The target is small ribosomal subunit protein bS16 from Anaplasma marginale.

Target sequence: MSVKIRLMRLGAKKKPFYRVVVSDSRVQRDGKFIEHVGFYDPMVPCGEPGFLKIDAERLSYWLGVGAQPTDRVSWFIKKGFVEVRPAGA

Starting minibinder sequence: SEAEVEAALDSLFAQRKASHAQLKAAPPGSKLARRLRRRNTRLRNRFMRVMGLEDPDYEDEDDD

Predicted starting complex, target first:
């Protein structure tokens, strides 16, 4: 099972908005995903509340069972925007 | 390379944060505030282009 934690674009071209989703890379990519675990709003100032929100417990669970974050989601984790339990480290 | 992408994201994130702080401090409706909003739009677009590498359906020029 190739489960990924990735960003999914939802906003209009000039109004970007992303969901942080868990998806199976082998499943059809027409917007289907296993779980919605957060969002990223690039219109909110970086570092302000609401620019990024990820459910730390759901993220840690999926990392713990072997889901692979994409490079972009990995960057969010590296920056410390979401608390990850040691099992994901 | 991914290291270069992450460095770009780090740089743009810092620039966006600084620029937004300057905008918050600028007098509302001033020329400075207008210039900072334009800069913020440019920084946001550049940041999103680096981040949007996984968004194939909405990278077109027109969208509703």
């Amino acid at each position: 099972m190739s489960v990924k934690i990735r960003l999914m674009r939802l906003g209009a071209k000039k109004k970007p908005f992303y969901r942080v989703v868990v998806s199976d890379s082998r499943v059809q990519r027409d917007g289907k995903f296993i779980e919605h675990v957060g969002f990223y709003d690039p219109m909110v100032p970086c570092g302000e509340p609401g620019f990024l929100k990820i459910d730390a417990e759901r993220l840690s669970y999926w990392l713990g069972v072997g889901a692979q974050p994409t490079d972009r989601v990995s960057w969010f984790i590296k920056k410390g925007f979401v608390e990850v339990r040691p099992a994901g480290a | 390379s991914e290291a270069e992408v992450e460095a770009a994201l780090d740089s743009l994130f810092a620039q966006r944060k600084a620029s937004h702080a300057q905008l918050k401090a600028a007098p509302p409706g001033s020329k400075l505030a207008r210039r900072l909003r334009r800069r913020n739009t440019r920084l946001r677009n550049r940041f999103m282009r680096v981040m949007g590498l996984e968004d194939p359906d909405y990278e077109d020029e027109d969208d509703d």

All structures and binding effects described here are computed, and would need to be confirmed by experiment.

The first variant makes the binder replacements Asp10→Tyr + Met51→Gln + Tyr58→Asp + Glu61→Lys. Asp10 bonds to target Trp75 and Lys79, Met51 rests on target Arg72 and Phe76, Tyr58 meets target Arg9, and Glu61 has no lasting contact. The predicted association seems to hold, and the starting design remains the parent sequence. In a shifted pose, Tyr10 lies against Trp75 and Lys79, Gln51 exchanges Phe76 for a hydrogen bond to target Tyr40, and Asp58 disengages. Gains and losses may cancel.

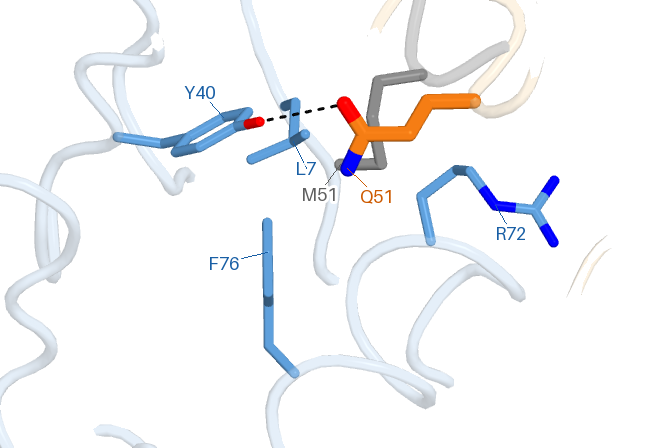
Met51→Gln, with the old side chain gray, the new one orange, and target Leu7, Tyr40, Arg72 and Phe76 blue. The close-ups each come from a single predicted structure, whose polar contacts are dashed; a bond that most other predictions lack is treated as absent in the text.

Asp10→Thr + Phe13→Met alters the first helix, where Asp10 forms a salt bridge with target Lys79 and Phe13 sits against target Cys46, Trp75 and Phe81. The prediction is that binding probably deteriorates. No reliable pose emerges, so contacts cannot explain the result.

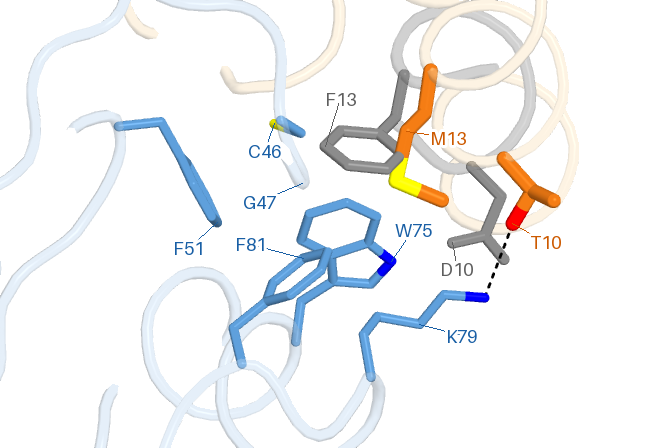
Asp10→Thr + Phe13→Met near target Cys46, Trp75, Lys79 and Phe81.

Arg16→Met + Lys17→Leu removes two positive charges from the same helix. Arg16 touches target Cys46 and hydrogen-bonds to the backbone of target Pro42, while Lys17 only grazes Cys46. The pair leaves a stronger predicted binder, which becomes the parent sequence. The pose shifts, and both new side chains settle against Cys46. Nonpolar groups plausibly suit this cysteine better than charged ones, which are costly to strip of water, although neither replacement is isolated.

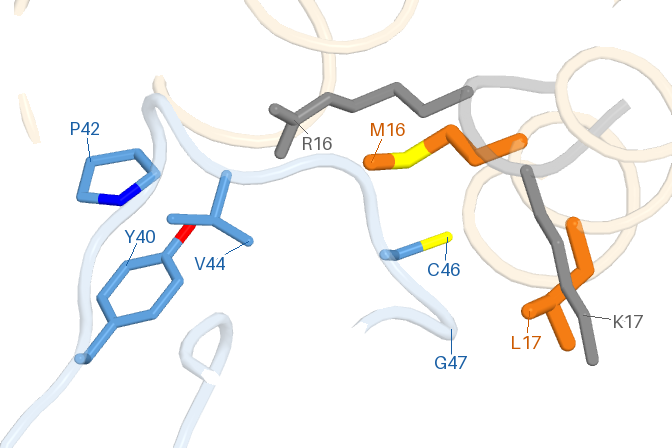
Arg16→Met + Lys17→Leu around target Pro42 and Cys46.

Phe13→Met + Val50→Ala changes the ring lying against target Cys46, Trp75, Lys79 and Phe81, and a second-helix residue with no stable contact. In the model, this binder grips the target about as well as before. Met13 loses Lys79 but keeps the others and reaches target Phe51, while Ala50 skims target Arg72. Flexible methionine appears able to cover much the same hydrophobic patch.

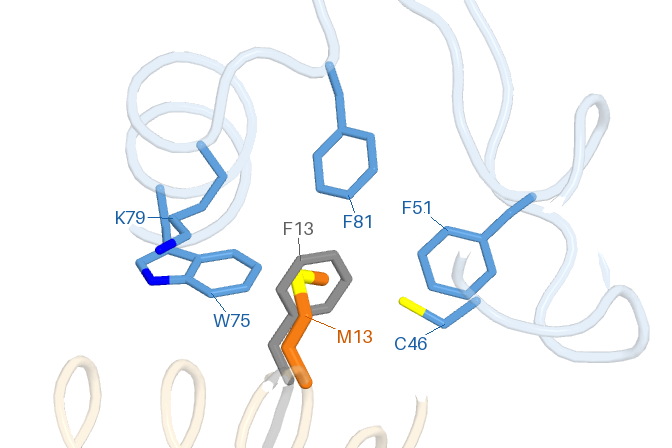
Phe13→Met among target Cys46, Phe51, Trp75, Lys79 and Phe81.

In Val5→Ile + Asp10→Thr, the valine scarcely reaches target Arg72, and the aspartate bonds to target Trp75 and Lys79. The change is computed to be probably neutral and is not retained. Thr10 keeps the Trp75 hydrogen bond without the salt bridge, and Ile5 stays marginal. A new salt bridge from binder Glu54 to target Arg9 may compensate.

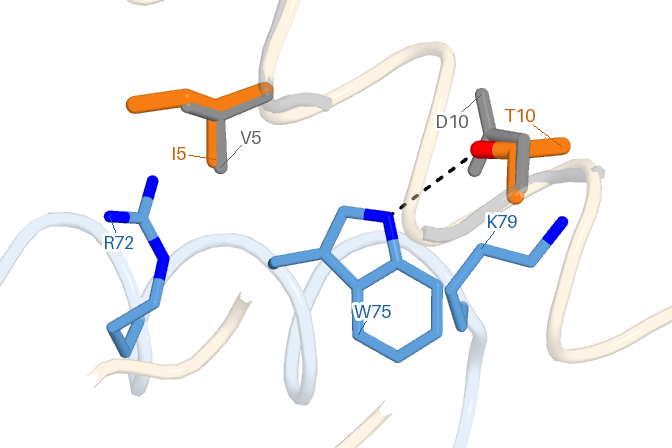
Val5→Ile + Asp10→Thr beside target Arg72, Trp75 and Lys79.

Phe13→Met is next made alone, again removing the ring from target Cys46, Trp75, Lys79 and Phe81. The modelled association seems to hold, and the parent sequence keeps Phe13. Met13 preserves all of these contacts except Lys79, suggesting that nonpolar bulk matters more here than aromaticity.

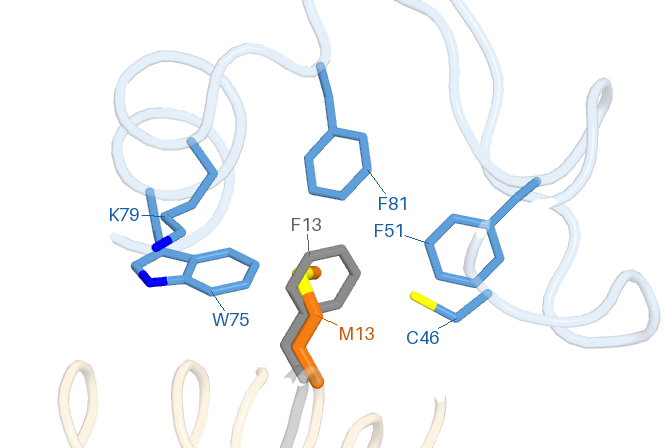
Phe13→Met alone, with target Cys46, Phe51, Trp75, Lys79 and Phe81.

Val5→Ile + Asp10→Thr + Val50→Ala + Asp55→Pro joins three earlier replacements to one in the binder's terminal loop. Of the old residues, only Asp10 now engages appreciably, with target Trp75 and Lys79. Predicted binding improves, and all four are carried forward. Thr10 hydrogen-bonds to Trp75, binder Met48 gains target Tyr18, and binder Glu54 makes a backbone hydrogen bond to target Arg9. Pro55 has no steady partner but might stiffen the loop favorably; the credit nevertheless belongs to the combination.

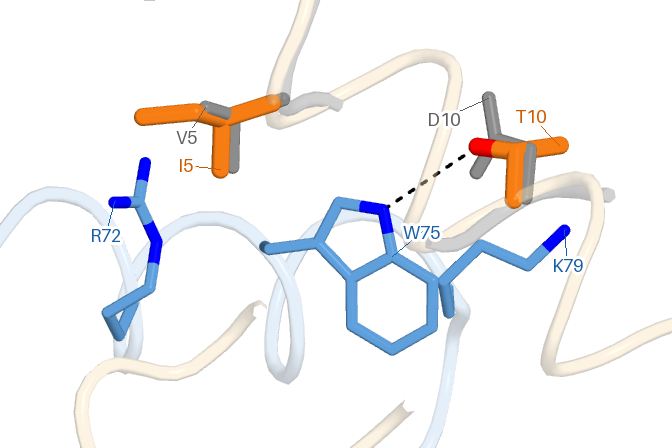
Val5→Ile + Asp10→Thr facing target Arg72, Trp75 and Lys79.

Lys24→Asn + Met51→Leu replaces a lysine that brushes target Glu48 and the methionine on target Arg72 and Phe76. This leaves an equally good predicted binder, so the parent sequence stands. Asn24 remains peripheral, and Leu51 keeps both partners while adding target Tyr40, though binder Glu2 loses its salt bridge to Arg72. Leucine seems an adequate nonpolar substitute of similar size.

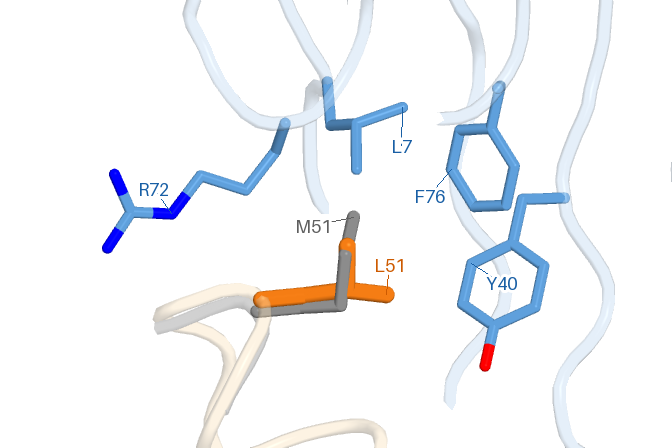
Met51→Leu among target Leu7, Tyr40, Arg72 and Phe76.

The next variant is Glu6→Tyr + Thr10→Val + Met51→Phe + Tyr58→Gln. Glu6 pairs with target Lys78 and, like Thr10, contacts target Trp75; Met51 lies on target Arg72 and Phe76, and Tyr58 grazes target Lys14. This binder is predicted to grip the target less well. Tyr6 reaches Lys78 and target Lys79, and Phe51 adds Trp75, but Val10 and Gln58 sit free. Losing the Thr10 hydrogen bond and the salt bridges of binder Glu2 and Glu6 may outweigh the added packing.

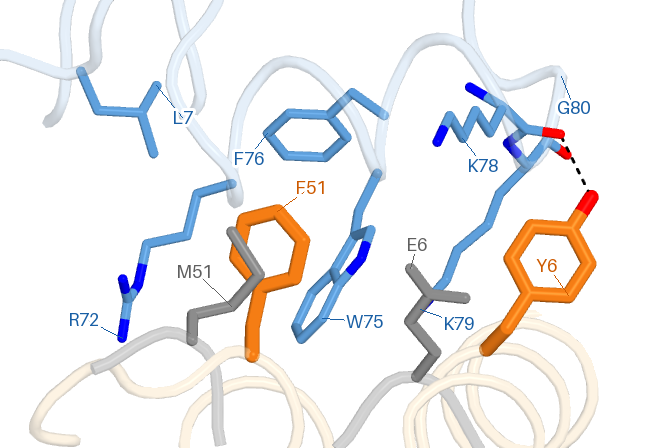
Glu6→Tyr + Met51→Phe with target Arg72, Trp75, Phe76, Lys78 and Lys79.

His20→Asn changes a first-helix residue that leans on target Pro45 and hydrogen-bonds to target Glu48. The calculation marks it as a slightly better binder, and it enters the parent sequence. Asn20 keeps the Glu48 bond and adds one to the backbone of target Cys46. The compact amide may fit the polar groups of this target loop a little better than the ring.

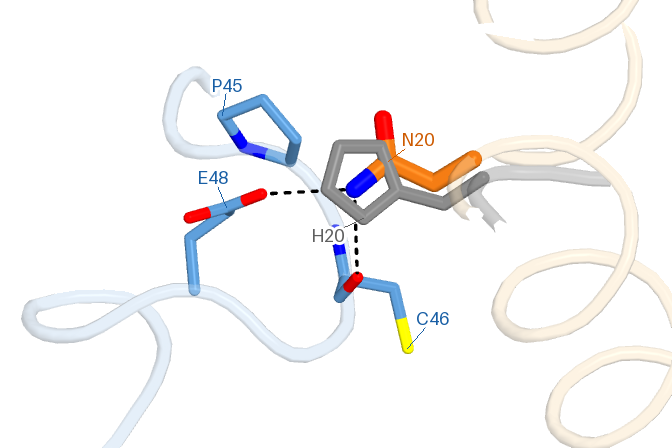
His20→Asn beside target Pro45, Cys46 and Glu48.

In Met16→Trp + Asn20→Arg + Gly52→Tyr + Pro56→Leu, every side chain grows. Met16 touches target Cys46 and Phe51, Asn20 bonds to target Cys46 and Glu48, Gly52 has no regular partner, and Pro56 rests on target Lys14 and Pro16. The predicted association deteriorates sharply. The binder cannot be placed with confidence, so crowding is only a conjecture.

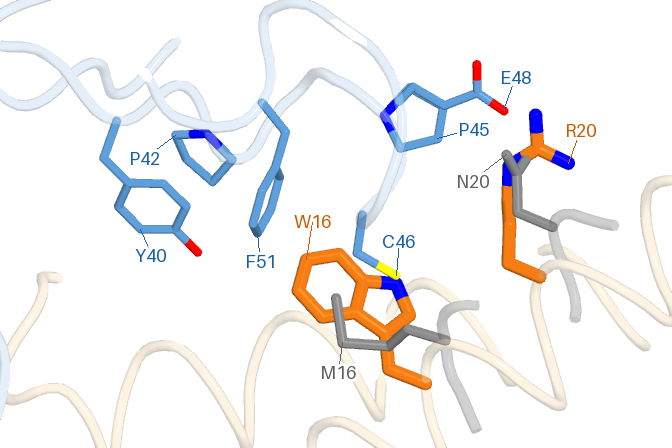
Met16→Trp + Asn20→Arg near target Pro45, Cys46, Glu48 and Phe51.

Glu6→Ile + Phe13→Arg replaces the salt-bridge partner of target Lys78 and the ring on target Cys46, Trp75 and Phe81. Here, computed binding deteriorates. Ile6 meets Trp75 and target Lys79, while Arg13 keeps Phe81 and pairs with target Glu83 but leaves Cys46 and Trp75. A charge probably covers this patch poorly, although the lost Lys78 bridge may also contribute.

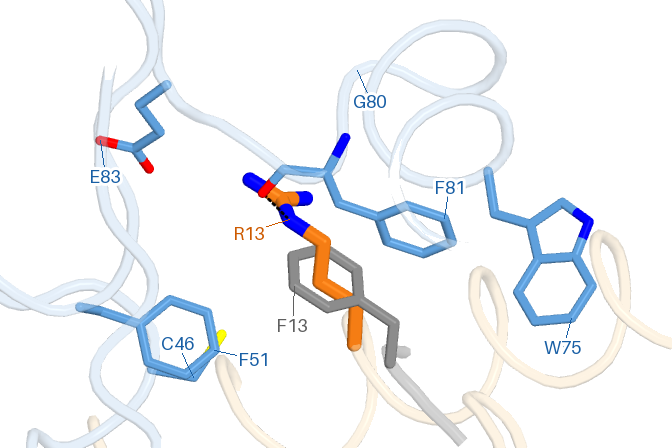
Phe13→Arg with target Cys46, Trp75, Phe81 and Glu83.

Met16→Trp + Met48→Ile + Met51→Tyr + Leu53→Phe reshapes four nonpolar contacts. On the target, Met16 touches Cys46 and Phe51; Met48 touches Pro16, Tyr18 and Pro42; Met51 touches Arg72 and Phe76; and Leu53 touches Leu7, Tyr18 and Tyr40. The set leaves a far weaker predicted binder. There is no dependable pose to interpret, but rings and a β-branched residue may fit badly where more adaptable chains lay.

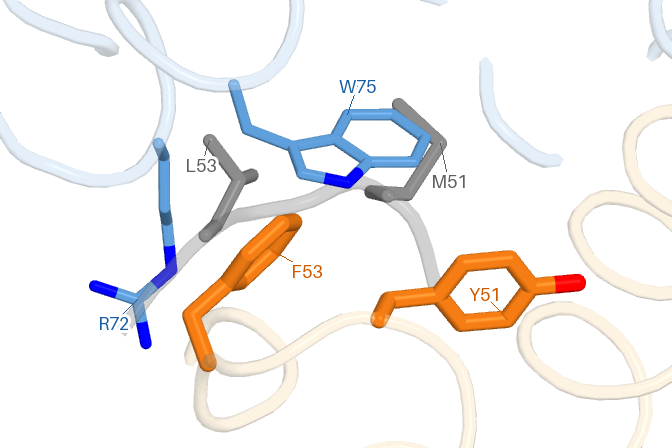
Met51→Tyr + Leu53→Phe near target Arg72 and Trp75, with the old binder superimposed on the new pose.

Thr10→Asp + Asn20→His restores two starting residues. Thr10 now hydrogen-bonds to target Lys79, and Asn20 to target Cys46 and Glu48. This binder is expected to grip about the same and is not adopted. Asp10 regains its bonds to target Trp75 and Lys79, and His20 returns to target Pro45 while holding Glu48. Both positions seem to accept alternative polar arrangements.

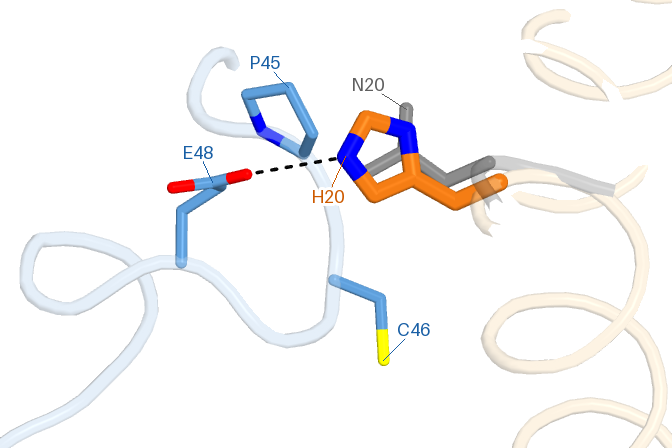
Asn20→His beside target Pro45, Cys46 and Glu48.

Asn20→Ala + Leu53→Glu alters the amide bonded to target Cys46 and Glu48, and the loop leucine on target Leu7, Tyr18 and Tyr40. The calculation marks this as a worse binder. Ala20 hardly reaches Cys46, and Glu53 hydrogen-bonds to Tyr18 but abandons Leu7 and Tyr40. Both the missing amide and a charge on this largely nonpolar strand surface could be responsible.

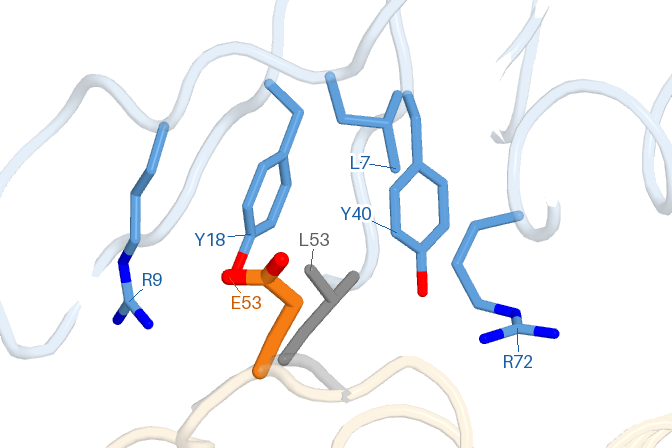
Leu53→Glu against target Leu7, Arg9, Tyr18 and Tyr40.

Thr10→Asp alone replaces the hydrogen-bond partner of target Lys79. The predicted association seems to hold, and Thr10 stays. Asp10 forms a salt bridge with Lys79 and a hydrogen bond to target Trp75, perhaps offset by the cost of desolvating a charge or by packing lost at binder Glu6 and Met16.

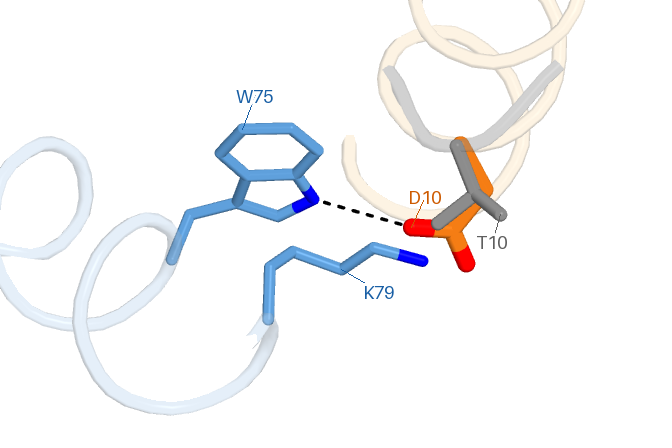
Thr10→Asp beside target Trp75 and Lys79.

Leu17→Gln + Thr41→Ile + Met51→Gly + Pro56→Asp spans both helices and the terminal loop. Leu17 covers target Cys46, Met51 target Arg72 and Phe76, and Pro56 target Lys14 and Pro16; Thr41 has no persistent contact. Modelled binding deteriorates greatly. Gln17 largely withdraws, and Gly51 offers only a backbone hydrogen bond to Arg72. Asp56 gains a salt bridge to target Arg9, which apparently cannot repay the lost nonpolar contact.

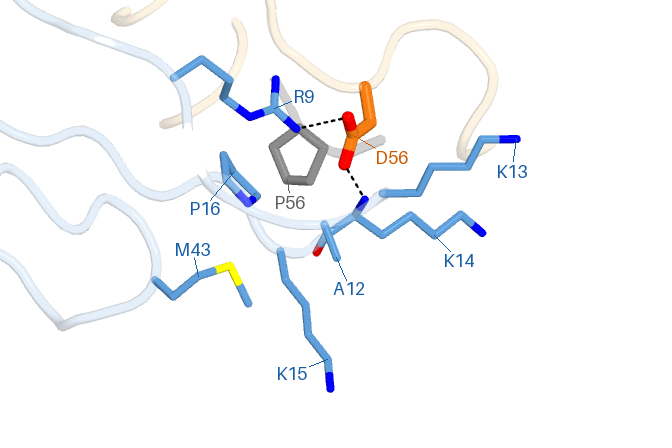
Pro56→Asp near target Arg9, Lys13, Lys14 and Pro16.

Asn20→Ala + Met51→Gly + Glu54→Asp + Pro56→Asp changes the same methionine and proline, along with Asn20, bonded to target Cys46 and Glu48, and Glu54, whose backbone bonds to target Arg9. The result is a far weaker predicted binder. Ala20, Asp54 and Asp56 make only glancing contact, and Gly51 again loses target Phe76. Several anchors probably weaken together, and glycine may also loosen the end of the helix.

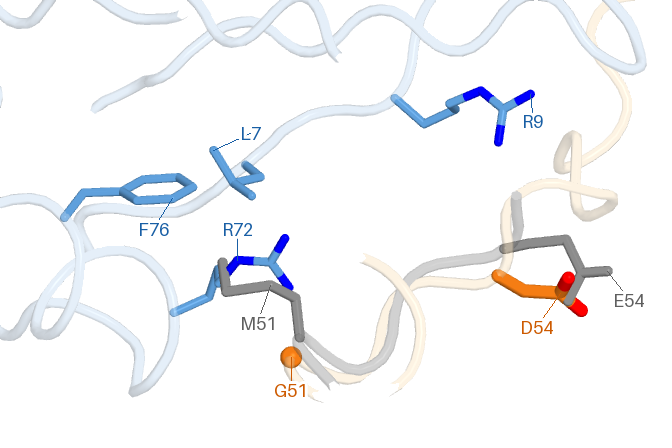
Met51→Gly + Glu54→Asp with target Leu7, Arg9, Arg72 and Phe76.

Ile5→Val + Thr10→Asp + Met16→Arg + Asn20→His restores four starting residues. Ile5 has no steady partner, whereas Thr10 contacts target Lys79, Met16 target Cys46 and Phe51, and Asn20 target Cys46 and Glu48. This binder is predicted to grip the target worse. Asp10 and His20 resume their earlier contacts, and Arg16 touches Cys46 but not Phe51. Because Thr10→Asp + Asn20→His is neutral and position 5 is disengaged, Met16→Arg is the likeliest cause, though it is not isolated.

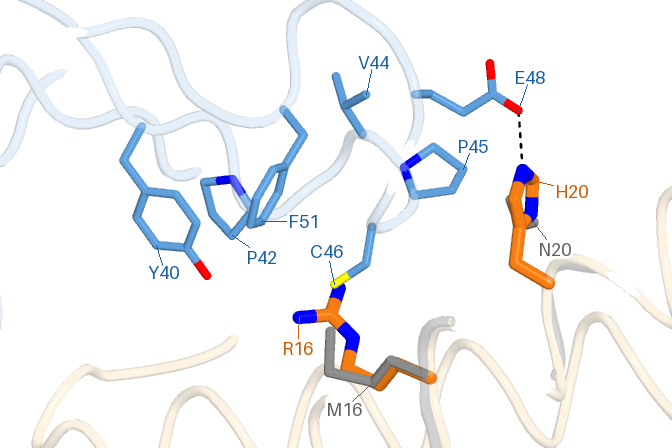
Met16→Arg + Asn20→His near target Pro45, Cys46, Glu48 and Phe51.

The best design overall carries Val5→Ile + Asp10→Thr + Arg16→Met + Lys17→Leu + His20→Asn + Val50→Ala + Asp55→Pro. It is predicted to bind far better than the starting design, with moderate confidence in the modelled interface.

Final sequence: SEAEIEAALTSLFAQMLASNAQLKAAPPGSKLARRLRRRNTRLRNRFMRAMGLEPPDYEDEDDD

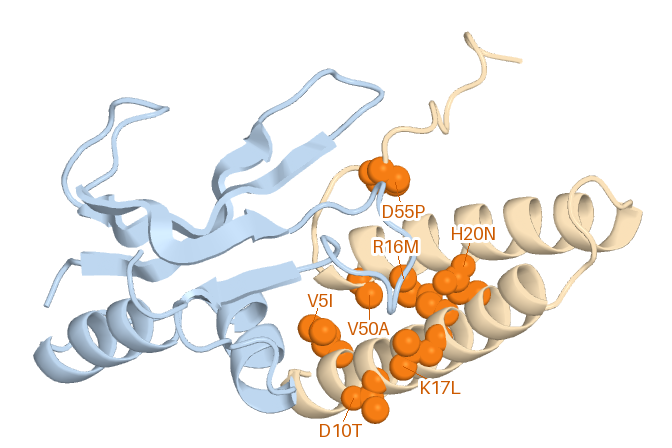
The final complex, with the target pale blue, the binder pale orange, and side chains that differ from the start as orange spheres.

The predictions favor a binder that covers the target's nonpolar surfaces with well-fitted hydrophobic side chains. On the first helix, this means phenylalanine or methionine at position 13 against target Cys46, Trp75 and Phe81, with Met16 and Leu17 around Cys46. Further along, it means methionine or leucine at 51 against target Arg72 and Phe76. Binder Leu9 and Phe47 contact target Trp75, while Met48, Leu53 and Pro56 cover the target's strands and adjoining loops, although none of these is tested singly.

At the polar positions, the predictions slightly favor Asn20 for target Glu48 and the Cys46 backbone, accept threonine or aspartate at 10, and are consistent with keeping Glu6 opposite target Lys78. Pro55 is favored as part of a set with Ile5, Thr10 and Ala50. On the evidence of combined replacements, they disfavor charges at binder positions 13, 16, 53 and 56, glycine at 51, and several bulky residues introduced together. A new salt bridge does not appear to make up for lost hydrophobic contact.